User: The target is a bacterial DUF1801 domain-containing protein, or possibly one domain of it.

Its sequence is MAENKTVKKNNSVEEFLGSVTDPMRKEQCLIINRMMEAITGRKAEMWGESIVGFGDYHYTYASGREGDFFRVGYAPRRQNLSIYIIAGFERYPDLMEKLGKYKTGKSCLYVNKLEDIDMNILSELIRRGFNHFEGIEIKDKTEPKNG

The starting minibinder is EEIDEDDFFNAYMNIMFSVLWKKGLPPFFVNLSNKEDPEDVELTKEIYEKLLKKFSKYDKKQVDKLFEKIKKEFAQ

What is the site like?

Model: The target offers strands rich in aromatics, including W47, Y57, Y59, Y61, F69 and Y84, along with the positive charges of R65, R77, R78 and K106. The binder meets them mainly with its first helix and the following loop. All structures and binding outcomes here are computed from models, not measured.

User: Each variant mutates the baseline, the best binder so far. Binder F17, in helix 1, lies against target F69, Y84, I86, K106 and S107, and loop residue L25 against target Y61. Hypothetically, would F17R with L25P make binding worse or better?

Model: Far worse, by prediction, and no reliable bound arrangement emerges. Arginine may be intolerable in that largely hydrophobic patch, or proline may distort the loop.

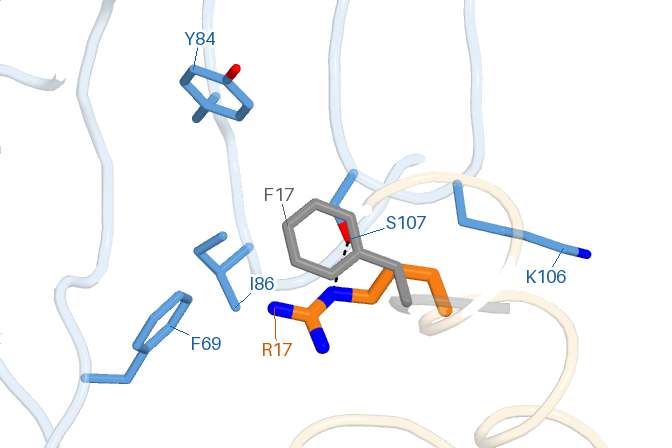
F17R with target F69, Y84, I86, K106 and S107; old side chain gray, new orange, target residues blue. Only one of the repeated predictions is pictured each time, with dashes for its possible hydrogen bonds; some don't hold up in repeat predictions, and the text doesn't count them.

User: Binder loop residue D37 forms a salt bridge with target R65, and F74, in helix 3, touches target G48. Is predicted binding better after D37L and F74Y?

Model: Not better; about unchanged. Y74 keeps the G48 contact while L37 only grazes R65, suggesting that this bridge is dispensable.

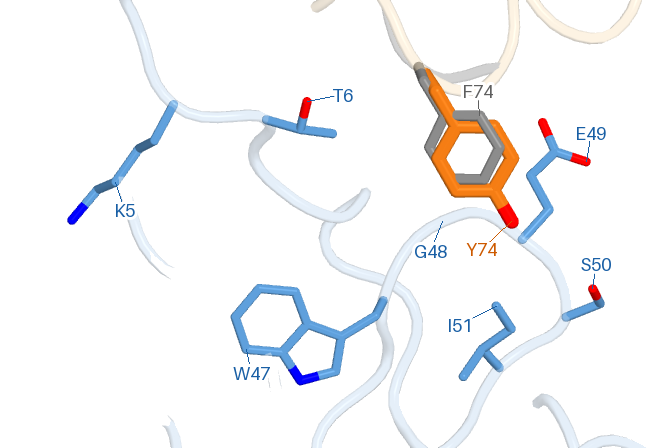
F74Y with target W47, G48 and E49.

User: Binder loop residue F28 rests on target Y59 and Y61. E73, in helix 3, hydrogen-bonds to target E49's backbone, near its like charge. Would F28L with E73K likely compromise the hold?

Model: Unlikely; it probably stays the same. L28 keeps both tyrosines, reaches target E66 through D68 and makes a backbone hydrogen bond with Y61. K73 loses both the repulsion and the hydrogen bond, so gains and losses may cancel.

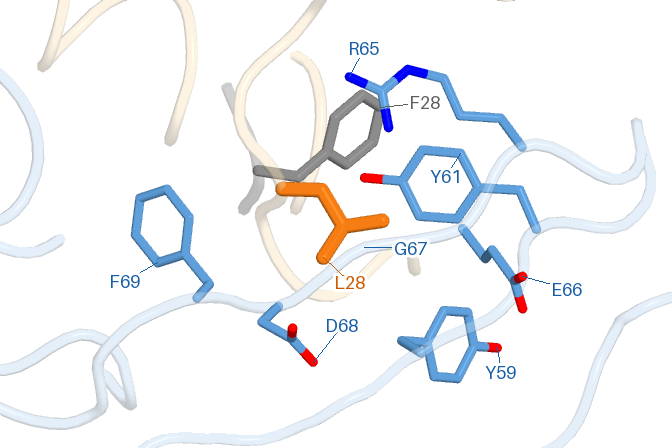
F28L with target Y59, Y61 and E66 through D68.

User: Binder N10, in helix 1, hydrogen-bonds to target S82 and touches Y110. Loop residue F29 nestles against target W47, F69 and F70. Would N10Y with F29Y be worse or better?

Model: Far worse in the prediction, with no dependable docking. Tyrosine may crowd position 10, or its hydroxyl may suit F29's aromatic pocket poorly.

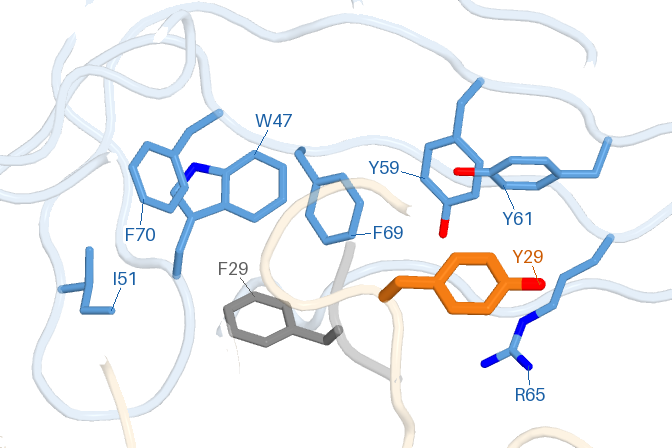
F29Y with target W47, F69 and F70.

User: Binder S18, in helix 1, touches target K106, and D40, in helix 2, pairs with target R65. Is binding better after S18L and D40E?

Model: No, it is predicted to be similar. L18 still touches K106. The longer E40 keeps R65 and adds packing and a hydrogen bond with target Y61, but binder D37 loses its bridge, perhaps offsetting that.

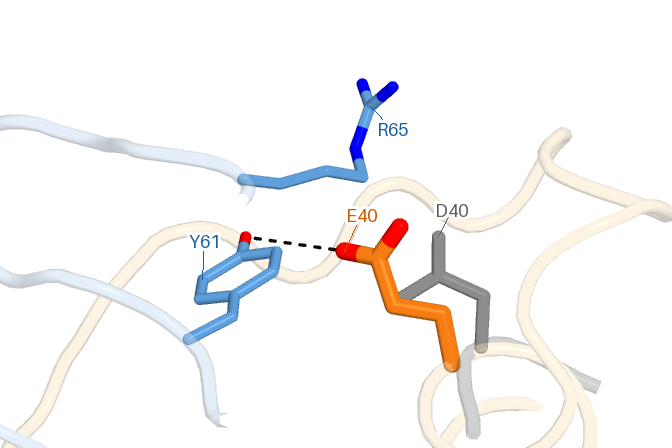
D40E with target Y61 and R65.

User: Would F28H with D40E, changing the binder's contacts with target Y59, Y61 and R65, likely compromise the hold?

Model: Unlikely; it would probably tighten, and this becomes the baseline. H28 keeps both tyrosines, adds target F69 and hydrogen-bonds to Y61, as does E40. Since D40E gave no gain alongside S18L, a ring that both packs and hydrogen-bonds at 28 may be the difference, though it is never tested alone.

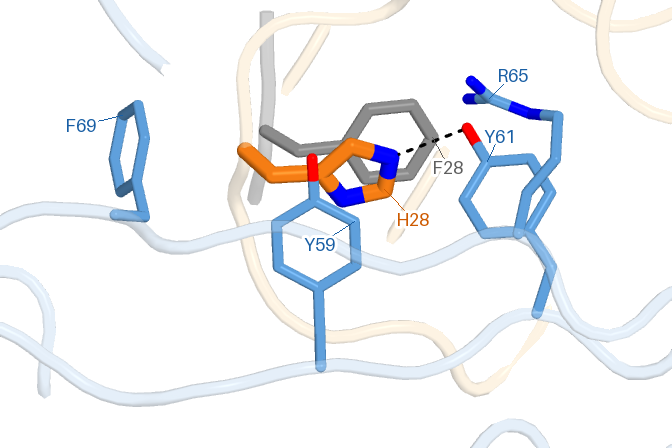
F28H with target Y59, Y61 and F69.

User: Binder loop residue G24 brushes target K141, and L43, in helix 2, touches target Y61. Would G24S with L43F be worse or better?

Model: Worse, as modelled. S24 has no lasting contact, and F43 still touches Y61. The contacts explain little; the loop may need glycine's flexibility.

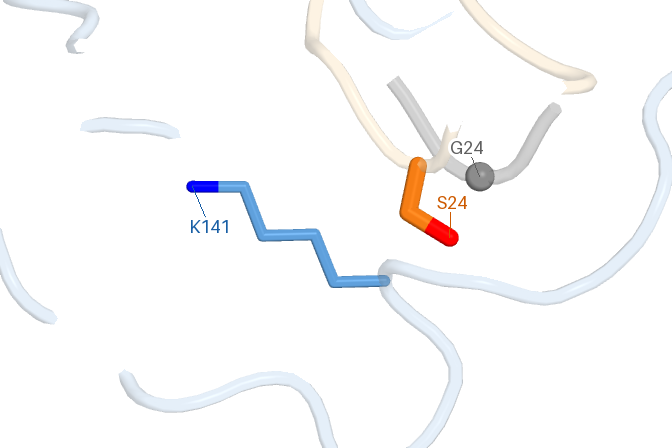
G24S with target K141.

User: Binder D6, in helix 1, touches target R77 and binds R78 by its backbone and its charge. P38, in helix 2, has no regular partner. Is binding better after D6E and P38K?

Model: Not better; the prediction hardly moves. E6 trades the salt bridge for packing against R78, and K38 finds no partner. This bridge also seems expendable.

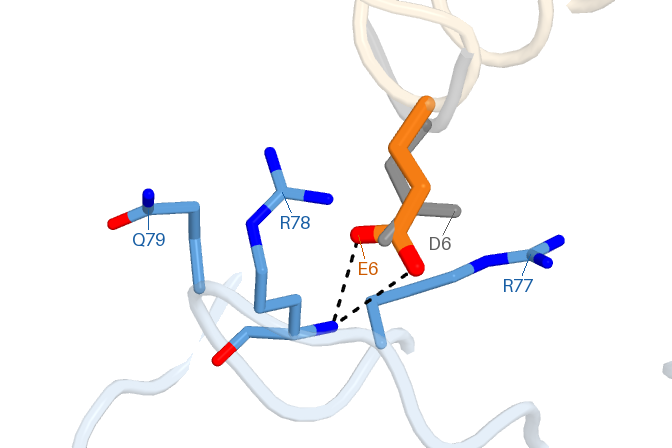
D6E with target R77 and R78.

User: Binder M13, in helix 1, lies on target Y84, while D37 now engages target S63 and R65. Would M13Y with D37Q likely compromise the hold?

Model: Yes, likely by a lot. Y13 adds target I51, and Q37 touches R65 but loses the bridge and the S63 hydrogen bond. Given the earlier tolerance of D37L, I suspect the rigid tyrosine fits poorly.

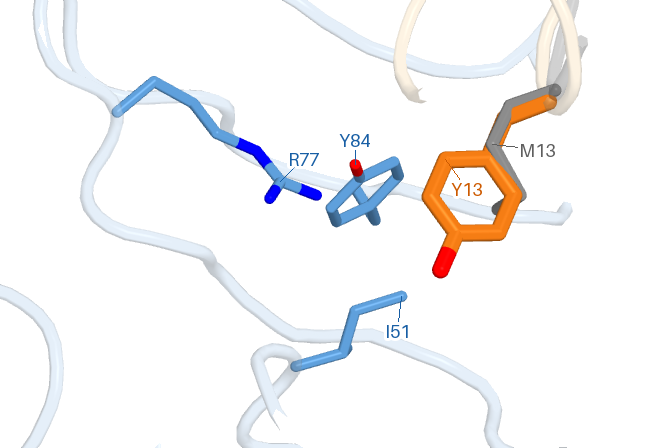
M13Y with target I51, R77 and Y84.

User: Binder N10 touches target Y110, and F29 sits among target W47, F69 and F70. Would N10G with F29L be worse or better?

Model: Far worse, the model says. G10 scarcely reaches Y110, and L29 keeps only F69. Leucine probably underfills the pocket, and glycine may also loosen the helix.

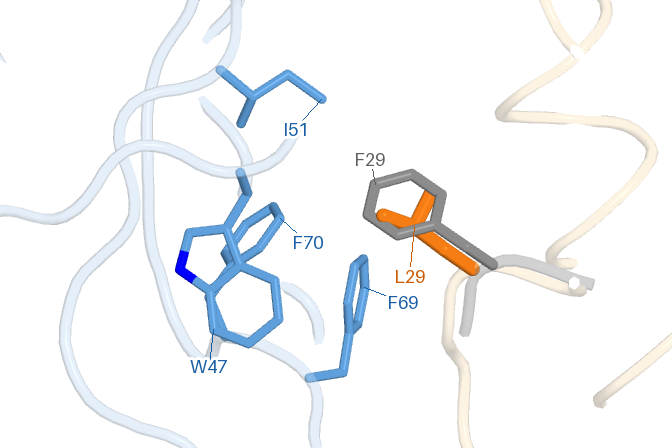
F29L with target W47, F69 and F70.

User: Binder N14, in helix 1, touches target G105 and hydrogen-bonds to Y110 and K106's backbone. Loop residue K57 has no steady partner. Is binding better after N14D and K57G?

Model: It is predicted to stay level. D14 only skims those partners, and G57 stays unengaged. Binder N10 gains hydrogen bonds to target S82 and Y110, which may compensate.

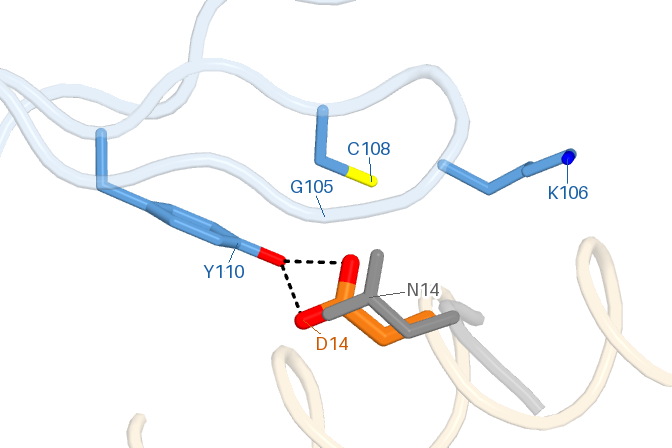
N14D with target G105, K106 and Y110.

User: Binder F9, in helix 1, contacts target I51 and R77, and N10 contacts target Y110. Would F9V with N10F likely compromise the hold?

Model: Yes, probably severely. V9 loses I51 and nearly loses R77, F10 spreads across target K103 to G105, C108 and Y110, and the binder shifts. Less bulk at 9 and more at 10 may unseat the helix.

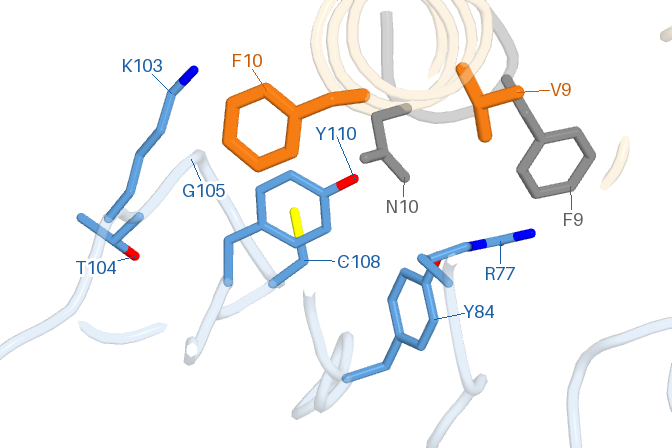
N10F and F9V with target R77, K103, G105 and Y110.

User: Binder W21, in helix 1, grazes target E90. Loop residue P27 meets target F69 and I86, its backbone hydrogen-bonding to Y57. Would W21I with P27F be worse or better?

Model: The prediction is far worse. I21 brushes target K106 and F27 keeps proline's partners, but the binder shifts, and its D4 and D6 lose their bridges to target R78. The larger ring may push it out of place.

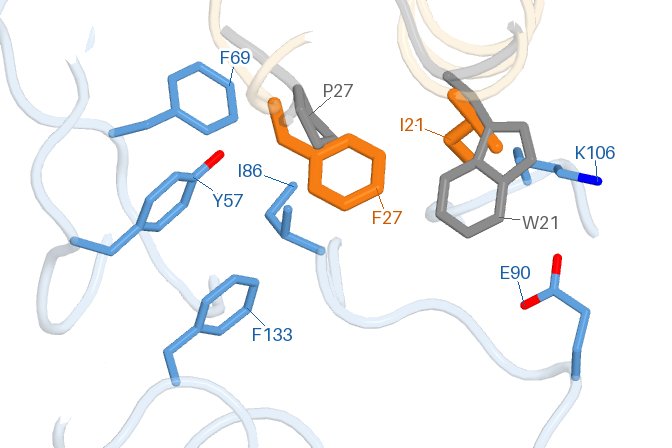
P27F and W21I with target Y57, F69, I86 and K106.

User: Binder P27 and F29 share target F69, and F29 also meets W47 and F70. Is binding better after P27A and F29V?

Model: No, it is predicted to be far worse. A27 retains just the backbone bond to target Y57, and V29 just F69. Both smaller side chains probably leave hydrophobic surface uncovered.

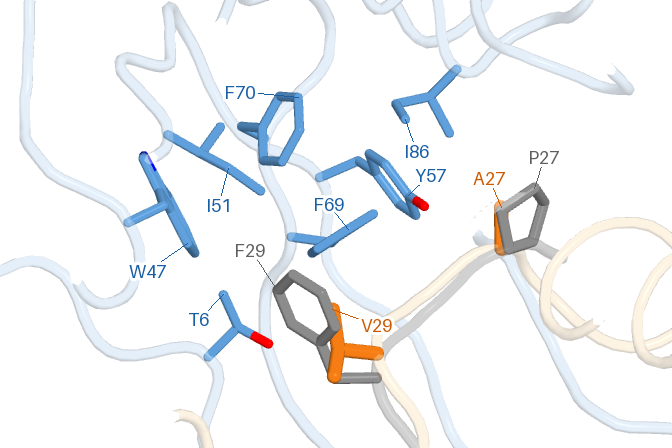
F29V and P27A with target W47, Y57, F69, F70 and I86.

User: Binder N14 has its hydrogen bonds to target K106 and Y110, and L25 now touches target D140. Would N14M with L25I likely compromise the hold?

Model: Yes, likely a great deal. M14 touches target G105 and Y110 without hydrogen bonds, and I25 hardly reaches D140. N14D lost those bonds without harm, so methionine's bulk or isoleucine's branching is the likelier cause.

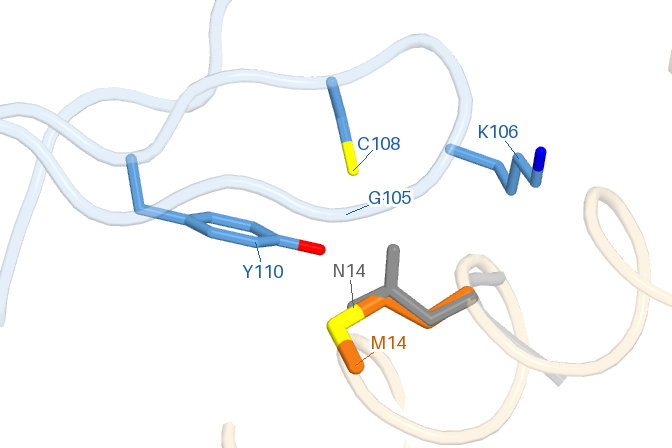
N14M with target G105, K106 and Y110.

User: Binder loop residue N31 brushes target R65. E39, in helix 2, touches target Y61 and sits near the like-charged D140. Would N31D with E39M be worse or better?

Model: Better, by prediction, making this the baseline. D31 forms a salt bridge with R65, while M39 touches Y61 lightly and removes the repulsion. Either electrostatic change could be responsible.

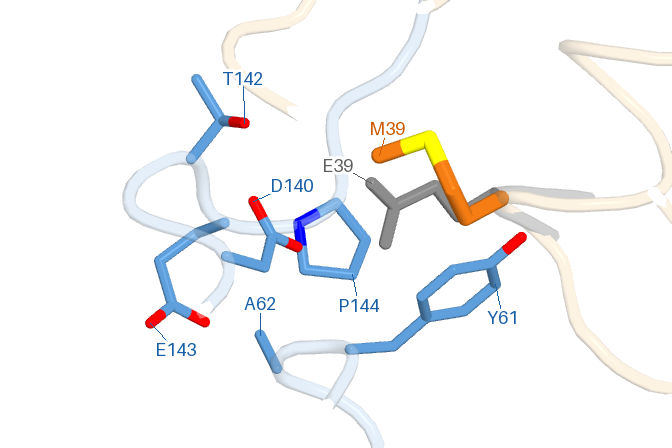
E39M with target Y61 and D140.

User: Binder E5, in helix 1, and P38 both lack steady partners. Is binding better after E5D and P38K?

Model: Not better; predicted binding is much the same. D5 grazes target R78 and K38 grazes K145, probably too lightly to matter.

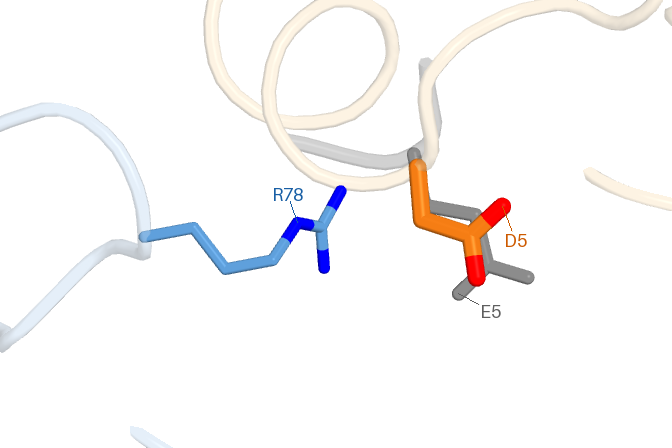
E5D with target R78.

User: Binder W21 now has no steady partner either. Would W21L with P38K likely compromise the hold?

Model: Unlikely; it would probably tighten, so both are kept. L21 settles against target K106, while K38 stays free. Both earlier variants with P38K were neutral, which points to leucine fitting against the lysine's hydrocarbon stem, though that remains an inference.

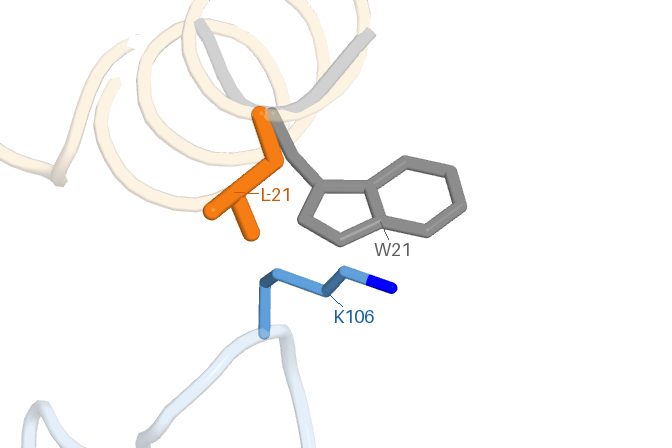
W21L with target K106.

User: Which design is best overall?

Model: The one carrying W21L, F28H, N31D, P38K, E39M and D40E. It is predicted to bind far better than the start, with a confidently modelled interface.

Its sequence is EEIDEDDFFNAYMNIMFSVLLKKGLPPHFVDLSNKEDKMEVELTKEIYEKLLKKFSKYDKKQVDKLFEKIKKEFAQ

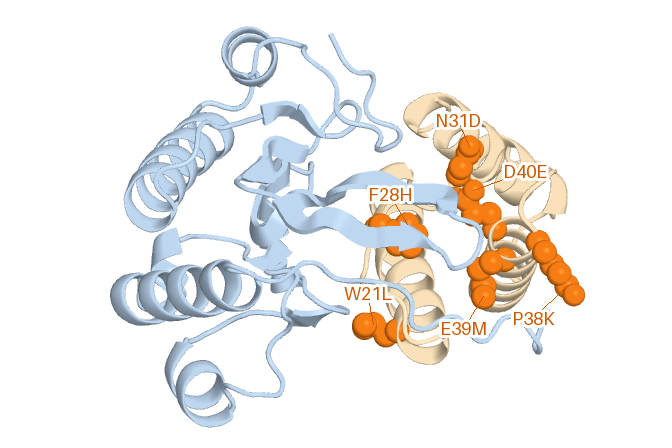
The final complex, target pale blue and binder pale orange, with mutated side chains as orange spheres.

User: What does this target want from a binder?

Model: The predictions favor a close-fitting hydrophobic core: binder F9, M13 and F17 against target I51, Y84, F69 and I86, with P27 and F29 covering F69, I86, W47 and F70. Around it, they favor histidine at 28 for target Y61, acids at 31 and 40 for target R65, a neutral residue at 39 near target D140, and leucine at 21 for target K106. Small polar residues suit binder positions 10 and 14.

They disfavor resizing P27 or F29, putting an aromatic or glycine at 10, placing charge at 17, and altering G24 or L25. Because mutations came in pairs, each warning about a single position is tentative.